# Minibinder design against an Ectobacillus SCP2 domain-containing protein

Target sequence: MISLLQSFAMHAQGQEHLKPLLPKQERAVSFRFGGESCTIRLSQQGITVSEGEESVEVVTVQQEEDLQKLLAGAVRMQPLLRRKGMVYTGTYRTLLLLESLFYVSQPLEQGA

Starting binder: QIKFDESPYEVLLERKKKLKKAFARFVKQQGRVSPEKIREFKKKVEELMEAREEDYKEEFVNQ

Folding the sequences together gives this model.
């Protein structure tokens, strides 16, 4: 799980069009999958990932495949929440930030 | 559980404003990339722009 978020973070930092979506003050969001947890920190200064649950705003992932699709910009968070592929606890503002950031981020090319 | 401690309408409007700026930067940056990528990005932005606060309320998410 953490490697997926770390790859997203490195790739997203090079995407200039994401800058207007990122908050000026850092926002931290933790992700849970299985027994693992990590925290992604988002701001206009950068995107970083650390091990452990360090935020009260938490996304719980039921299937790693759904996280892969989310980070690739293949699905919006709203449908994943509706079908219970993900569970979110946190503010509405942070949810909207995450959804737009992931959905309009350009995926890493994996070779065609 | 989504916490609505700010005005949901105003938070959504703010996201729409940021998405317009992101799209403008993408188009400016992507003058060196295919029109197909611009159309795909625009479609995603339009999908997010059409979102309503009710789409995130518990009765829609938990049904």
């Amino acid at each position: 799980m953490i490697s997926l978020l770390q790859s997203f973070a490195m790739h997203a930092q090079g995407q200039e069009h994401l800058k207007p979506l990122l908050p000026k003050q850092e926002r931290a969001v933790s992700f849970r999958f299985g027994g693992e947890s990590c925290t992604i920190r988002l701001s206009q200064q950068g995107i970083t990932v650390s091990e452990g649950e360090e935020s009260v705003e938490v996304v719980t992932v039921q299937q790693e495949e759904d996280l892969q699709k989310l980070l690739a910009g293949a699905v919006r968070m709203q449908p994943l929440l509706r079908r219970k592929g993900m569970v979110y606890t946190g503010t509405y503002r942070t949810l909207l930030l995450l959804e737009s950031l992931f959905y309009v981020s350009q995926p890493l090319e994996q070779g065609a | 559980q989504i916490k609505f401690d700010e005005s949901p309408y105003e938070v959504l409007l703010e996201r729409k404003k940021k998405l317009k700026k992101a799209f403008a930067r993408f188009v400016k940056q992507q003058g060196r990339v295919s029109p197909e990528k611009i159309r795909e990005f625009k479609k995603k932005v339009e999908e997010l722009m059409e979102a309503r606060e009710e789409d995130y309320k518990e009765e829609f998410v938990n049904q």

All structures and outcomes here were computed by structure prediction, and none was measured.

Trial 1. Leu48→Val + Tyr56→Phe + Asn62→Val. In the binder's second helix, Leu48 lay against target Arg76, Glu99, Ser100 and Tyr103, while Tyr56 hydrogen-bonded to Arg76 and Glu99 amid further packing. Asn62, in the tail, grazed target Lys84. The modelled interaction got much weaker. Val48 reached only target Ser100 and Tyr103, Phe56 only Tyr92, and Val62 nothing. The shorter side chain and missing hydroxyl probably both mattered.

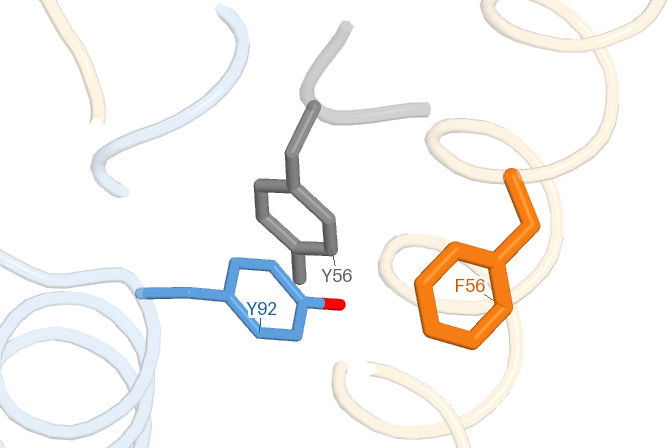
Tyr56→Phe near target Tyr92, with the old binder laid onto the new pose, the old side chain gray, the new one orange and target residues blue. Dashes in these pictures mark polar contacts in a single prediction; the text follows the consensus of the predictions, so the two can differ.

Trial 2. Leu12→Met + Glu14→Lys + Asn62→Ser. In the first helix, Leu12 touched target Leu96 and Glu14 formed a salt bridge with Arg93; Asn62 was peripheral. The mutations were predicted to destabilize the complex. Met12 still met target Leu96, but Lys14 and Ser62 had no lasting partners. Reversing the charge beside the arginine was the likeliest cause.

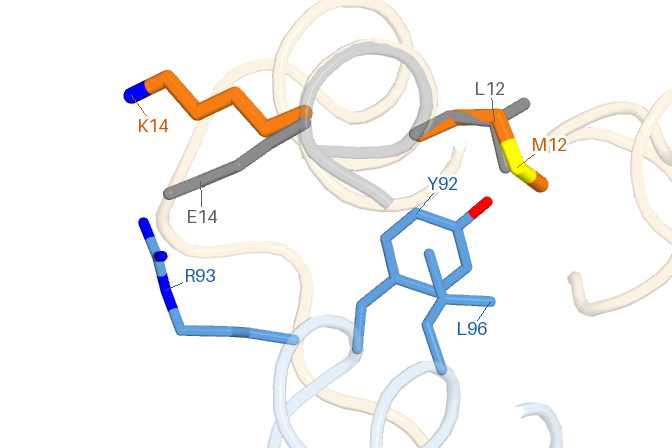
Leu12→Met and Glu14→Lys with target Tyr92, Arg93 and Leu96.

Trial 3. Arg15→Leu + Arg25→Trp + Tyr56→Glu. The first-helix arginines formed salt bridges, Arg15 with target Glu99 and Arg25 with Glu16, and Tyr56 bonded to target Arg76 and Glu99. Expected affinity fell sharply. Leu15 and Trp25 still packed against the target, but both bridges disappeared and Glu56 made no steady contact. A carboxylate presumably could not replace the tyrosine ring's packing.

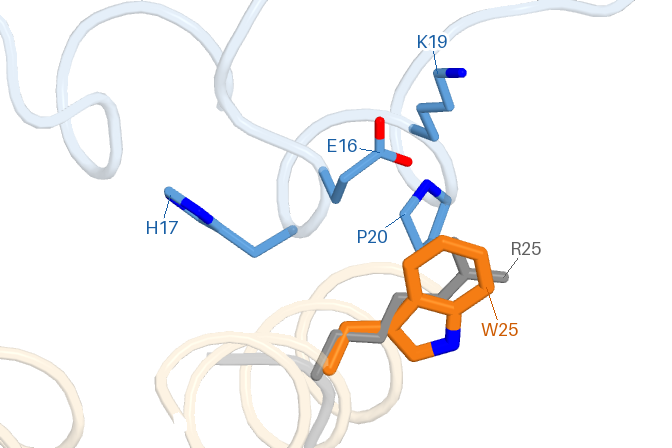
Arg25→Trp with target Glu16, His17, Lys19 and Pro20.

Trial 4. Phe4→Val + Leu19→Val + Ala22→Ile. Phe4, in the loop after the binder's strand, rested on target Tyr92. Leu19 and Ala22, in the first helix, touched target Leu21. The modelled interaction got weaker. Both valines lost their packing, while Ile22 spread across target His17, Pro20, Leu21 and Val104. Its extra bulk apparently did not compensate.

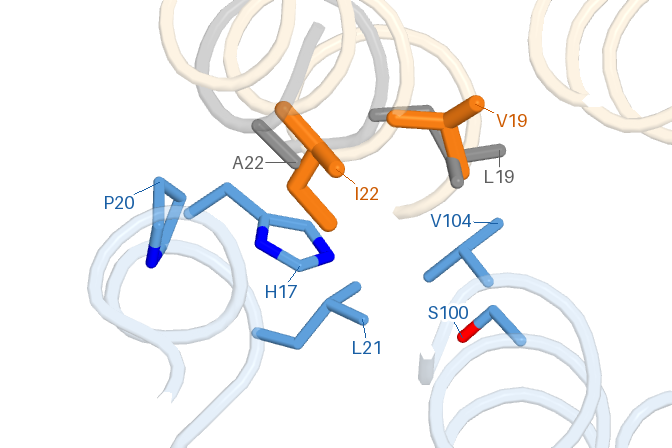
Ala22→Ile and Leu19→Val with target His17, Pro20, Leu21, Ser100 and Val104.

Trial 5. Phe26→Leu + Arg32→Ser + Glu59→Arg. Phe26, in the first helix, touched target His17 and Gln106. Arg32 and Glu59, late in the first and second helices, had no steady partners. This set was predicted to stabilize the complex and was carried forward. Leu26 kept only target His17, and Ser32 and Arg59 formed no lasting contacts. Binder Arg15 shifted toward target Leu21, Leu97 and Ser100, but had also done so in trial 1, leaving the gain unexplained.

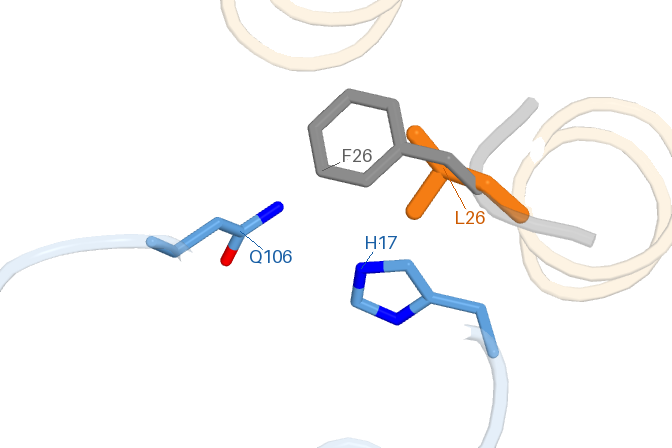
Phe26→Leu with target His17 and Gln106.

Trial 6. Gln1→Trp + Asp5→Gln + Lys21→Tyr. Gln1, beginning the binder's strand, brushed target residues 88–90; loop residue Asp5 grazed Thr91, and first-helix Lys21 touched Pro20. Against the best design so far, the modelled interaction got far weaker. Tyr21 kept target Pro20, but Trp1 and Gln5 were unengaged. Binder Ile2 lost packing and Lys3 lost its backbone bond to target Gly90, suggesting that the strand had loosened.

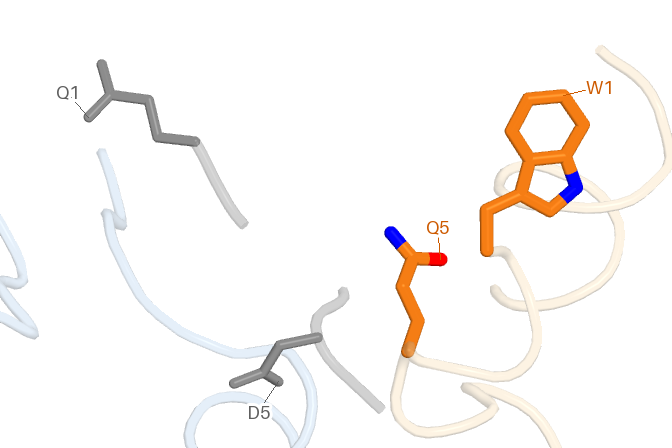
Gln1→Trp and Asp5→Gln, with the old binder laid onto the new pose and no target residue close enough to draw.

Trial 7. Phe4→Val + Lys18→Gln + Leu48→Val. Phe4 contacted target Tyr92, and Leu48 the patch around Tyr103. Lys18, in the first helix, lay on target Pro20 near the like-charged Arg93. The mutations were expected to reduce affinity greatly. Val4 lost contact, Gln18 barely reached the target, and Val48 retained only target Ser100. Lost packing seemed to outweigh any relief from charge repulsion.

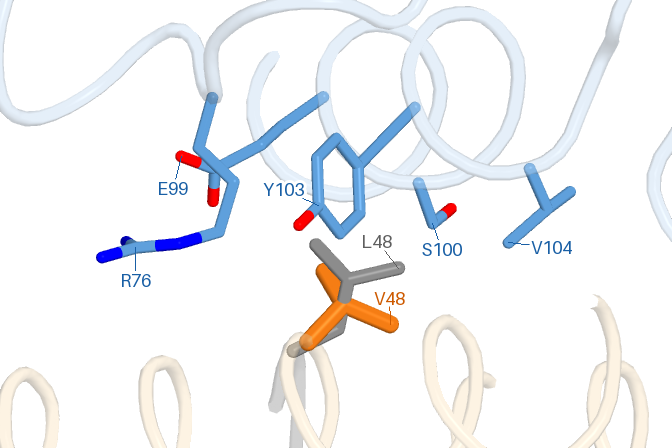
Leu48→Val with target Arg76, Glu99, Ser100, Tyr103 and Val104.

Trial 8. Glu6→Asn + Leu26→Met + Leu48→Ile. Glu6, in the first loop, formed a salt bridge with target Arg93; Leu26 touched His17 and Leu48 the Tyr103 patch. A less stable complex was predicted. Asn6 lost the bridge, Met26 kept target His17, and Ile48 no longer reached target Ser100. Like valine, isoleucine branches close to the backbone, which may have suited this helical site poorly.

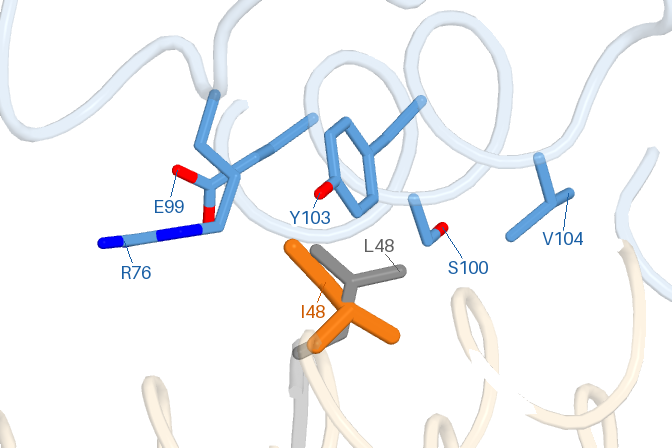
Leu48→Ile with target Arg76, Glu99, Ser100, Tyr103 and Val104.

Trial 9. Lys3→Tyr + Val11→Ser + Arg25→Asp. Strand residue Lys3 made backbone hydrogen bonds with target Gly90 and Tyr92. In the first helix, Val11 lay on target Tyr92 and Arg93, and Arg25 on His17 and Pro20. The modelled interaction weakened greatly. Tyr3 preserved the backbone bonds, but Ser11 barely made contact, Asp25 lost target Pro20, and binder Glu6 lost its salt bridge. The two small polar replacements probably covered too little surface.

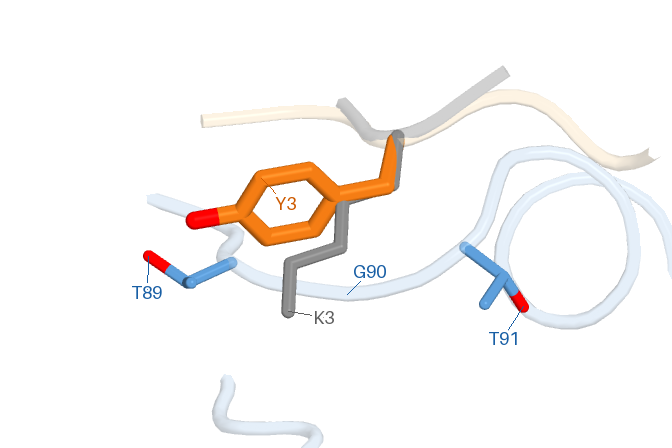
Lys3→Tyr with target Thr89, Gly90 and Thr91.

Trial 10. Lys3→His + Ala22→Glu + Leu26→Ile. Lys3 paired with the target's strand, Ala22 touched target Leu21, and Leu26 touched His17. A large drop in affinity was expected. His3 kept the pairing and Ile26 its contact, whereas Glu22 moved from target Leu21 to Pro20. A charge beside these nonpolar residues may have been costly.

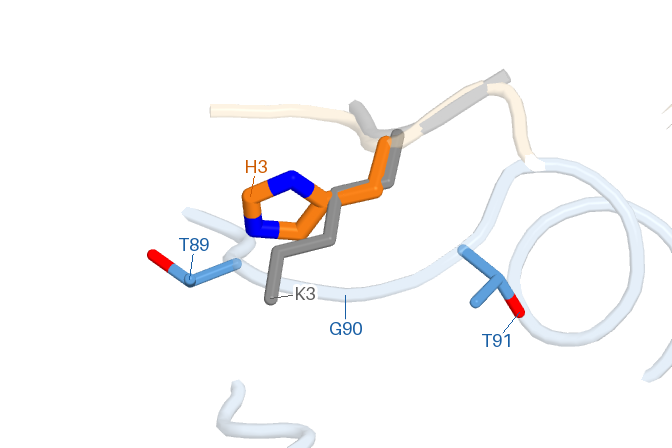
Lys3→His with target Thr89, Gly90 and Thr91.

Trial 11. Lys3→Phe + Lys37→Ser + Arg52→Gln. Lys3 lay along target Gly90 and Thr91. In the second helix, Lys37 skimmed target Gln106, while Arg52 touched Gln78 and Leu96 and formed a salt bridge with Glu99. The modelled interaction got stronger, and this became the best design so far. Phe3 kept the strand pairing and covered target Thr89, and Gln52 hydrogen-bonded to target Glu99 and Ser100. Ser37 and nearby binder residues Val33 and Ser34 engaged target Leu108 and Glu109. The small serine may have let the target's tail approach, though no mutation was tested alone.

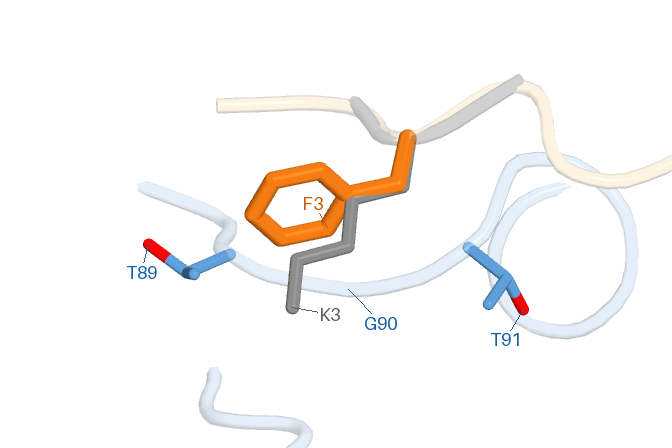
Lys3→Phe with target Thr89, Gly90 and Thr91.

Trial 12. Arg15→Glu + Arg25→Lys + Ser32→Arg. Arg15 touched target Leu96 and Leu97 and bonded to the Leu21 backbone, Arg25 paired with target Glu16, and Ser32 made a backbone bond with target Gly111. Expected affinity was essentially unchanged, and the mutations were not kept. Glu15 hydrogen-bonded to target Ser100, Lys25 retained packing without the salt bridge, and Arg32 preserved the backbone bond. Neither original arginine appeared essential.

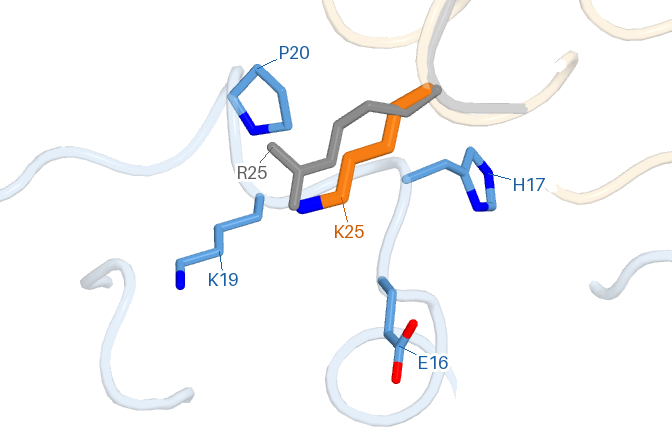
Arg25→Lys with target Glu16, His17, Lys19 and Pro20.

Trial 13. Phe3→Arg + Arg15→Thr + Lys44→Arg. Phe3 lay along the target's strand and Arg15 on target Leu96 and Leu97. Lys44, in the second helix, hydrogen-bonded to target Gln106 and the backbone of Gly73 and Tyr103. Predicted stability stayed about level, so the best design so far stood. Arg3 kept the pairing, Thr15 still touched target Leu96, and Arg44 reproduced the lysine's contacts, plausibly because it is also a long, positive hydrogen-bond donor.

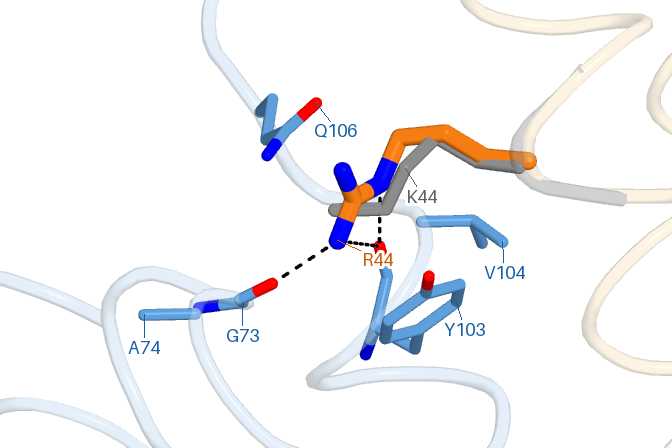
Lys44→Arg with target Gly73, Ala74, Tyr103, Val104 and Gln106.

Trial 14. Phe4→Val + Glu6→Tyr + Glu47→Asn. Phe4 touched target Tyr92, Glu6 paired with Arg93, and second-helix Glu47 hydrogen-bonded to Tyr103. The modelled interaction hardly changed, and the set was not adopted. All three contacts faded, while binder Phe60 moved onto target Tyr92, perhaps standing in for Phe4. This suggested that the losses in trials 4, 7 and 8 owed more to mutations outside positions 4 and 6.

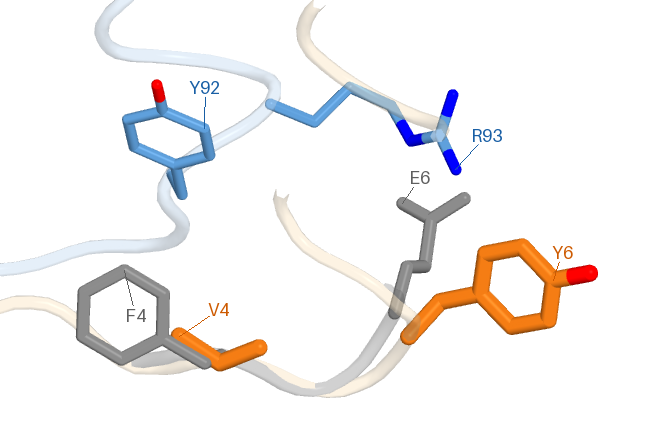
Glu6→Tyr and Phe4→Val with target Tyr92 and Arg93.

Trial 15. Leu19→Met + Ser37→Asn + Phe41→Glu. Leu19 touched target Leu21, and Ser37 held Leu108 and Glu109. Phe41, in the second helix, sat against target His17, Leu18 and Val104. The mutations were expected to reduce affinity. Met19 added target Ser100, but Glu41 kept only Val104, and Asn37 and its neighbors lost their contacts with Leu108 and Glu109. Crowding at 37 and a charge on a largely nonpolar patch were both plausible causes.

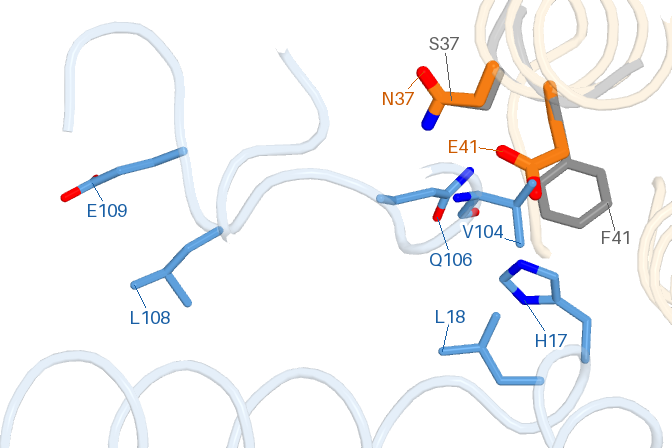
Phe41→Glu and Ser37→Asn with target His17, Leu18, Val104, Gln106, Leu108 and Glu109.

Trial 16. Arg15→Asn + Lys44→Tyr + Arg59→Ser. Arg15 lay on target Leu96 and Leu97, Lys44 bonded to Gly73, Tyr103 and Gln106, and Arg59 now bonded to Gln78. This combination was predicted to destabilize the complex. Asn15 made the same contacts as the tolerated Glu15. Tyr44 packed against the target without hydrogen bonds, Ser59 lost its partner, and the hold on the target's tail loosened. The missing bonds at 44 and 59 probably mattered most.

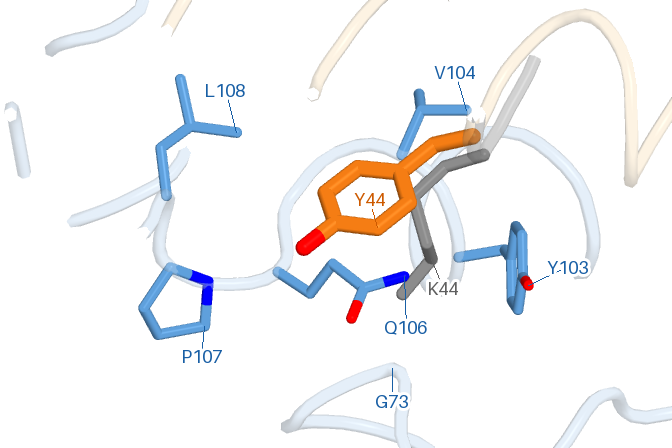
Lys44→Tyr with target Gly73, Tyr103, Val104, Gln106, Pro107 and Leu108.

The best design overall came from trial 11 and carried Lys3→Phe + Phe26→Leu + Arg32→Ser + Lys37→Ser + Arg52→Gln + Glu59→Arg. Its interface was confidently predicted, and its modelled interaction was stronger than the starting binder's.

Final binder: QIFFDESPYEVLLERKKKLKKAFARLVKQQGSVSPESIREFKKKVEELMEAQEEDYKERFVNQ

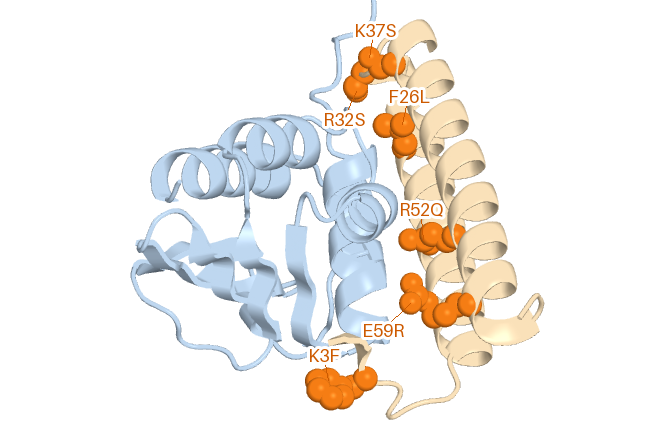
The final complex, with the target pale blue, the binder pale orange and side chains that differ from the start as orange spheres.

For this target, the predictions favored a binder strand at positions 1–3 paired with target residues 88–92, where backbone bonding tolerated several side chains at position 3. They favored nonpolar packing from binder Ile2 and Val11 on target Tyr92, Leu19 and Ala22 on Leu21, Leu26 on His17, Phe41 on Leu18 and Val104, and Leu48 on the Tyr103 patch. The preferred polar side chains were an acid at 14 facing target Arg93, lysine or arginine at 25 and 44, a small serine at 37 beside the target's tail, and Gln52, Asp55 and Arg59 around target Arg76, Gln78 and Glu99.

Because mutations came in groups, the warnings are inferences. The predictions disfavored valine or isoleucine at binder position 48, acids at 22, 25 or 41, serine at 11, tyrosine at 44, and changes that loosened the strand. Replacing Tyr56 also accompanied large predicted losses in the starting design, although it made no steady contact in the final one.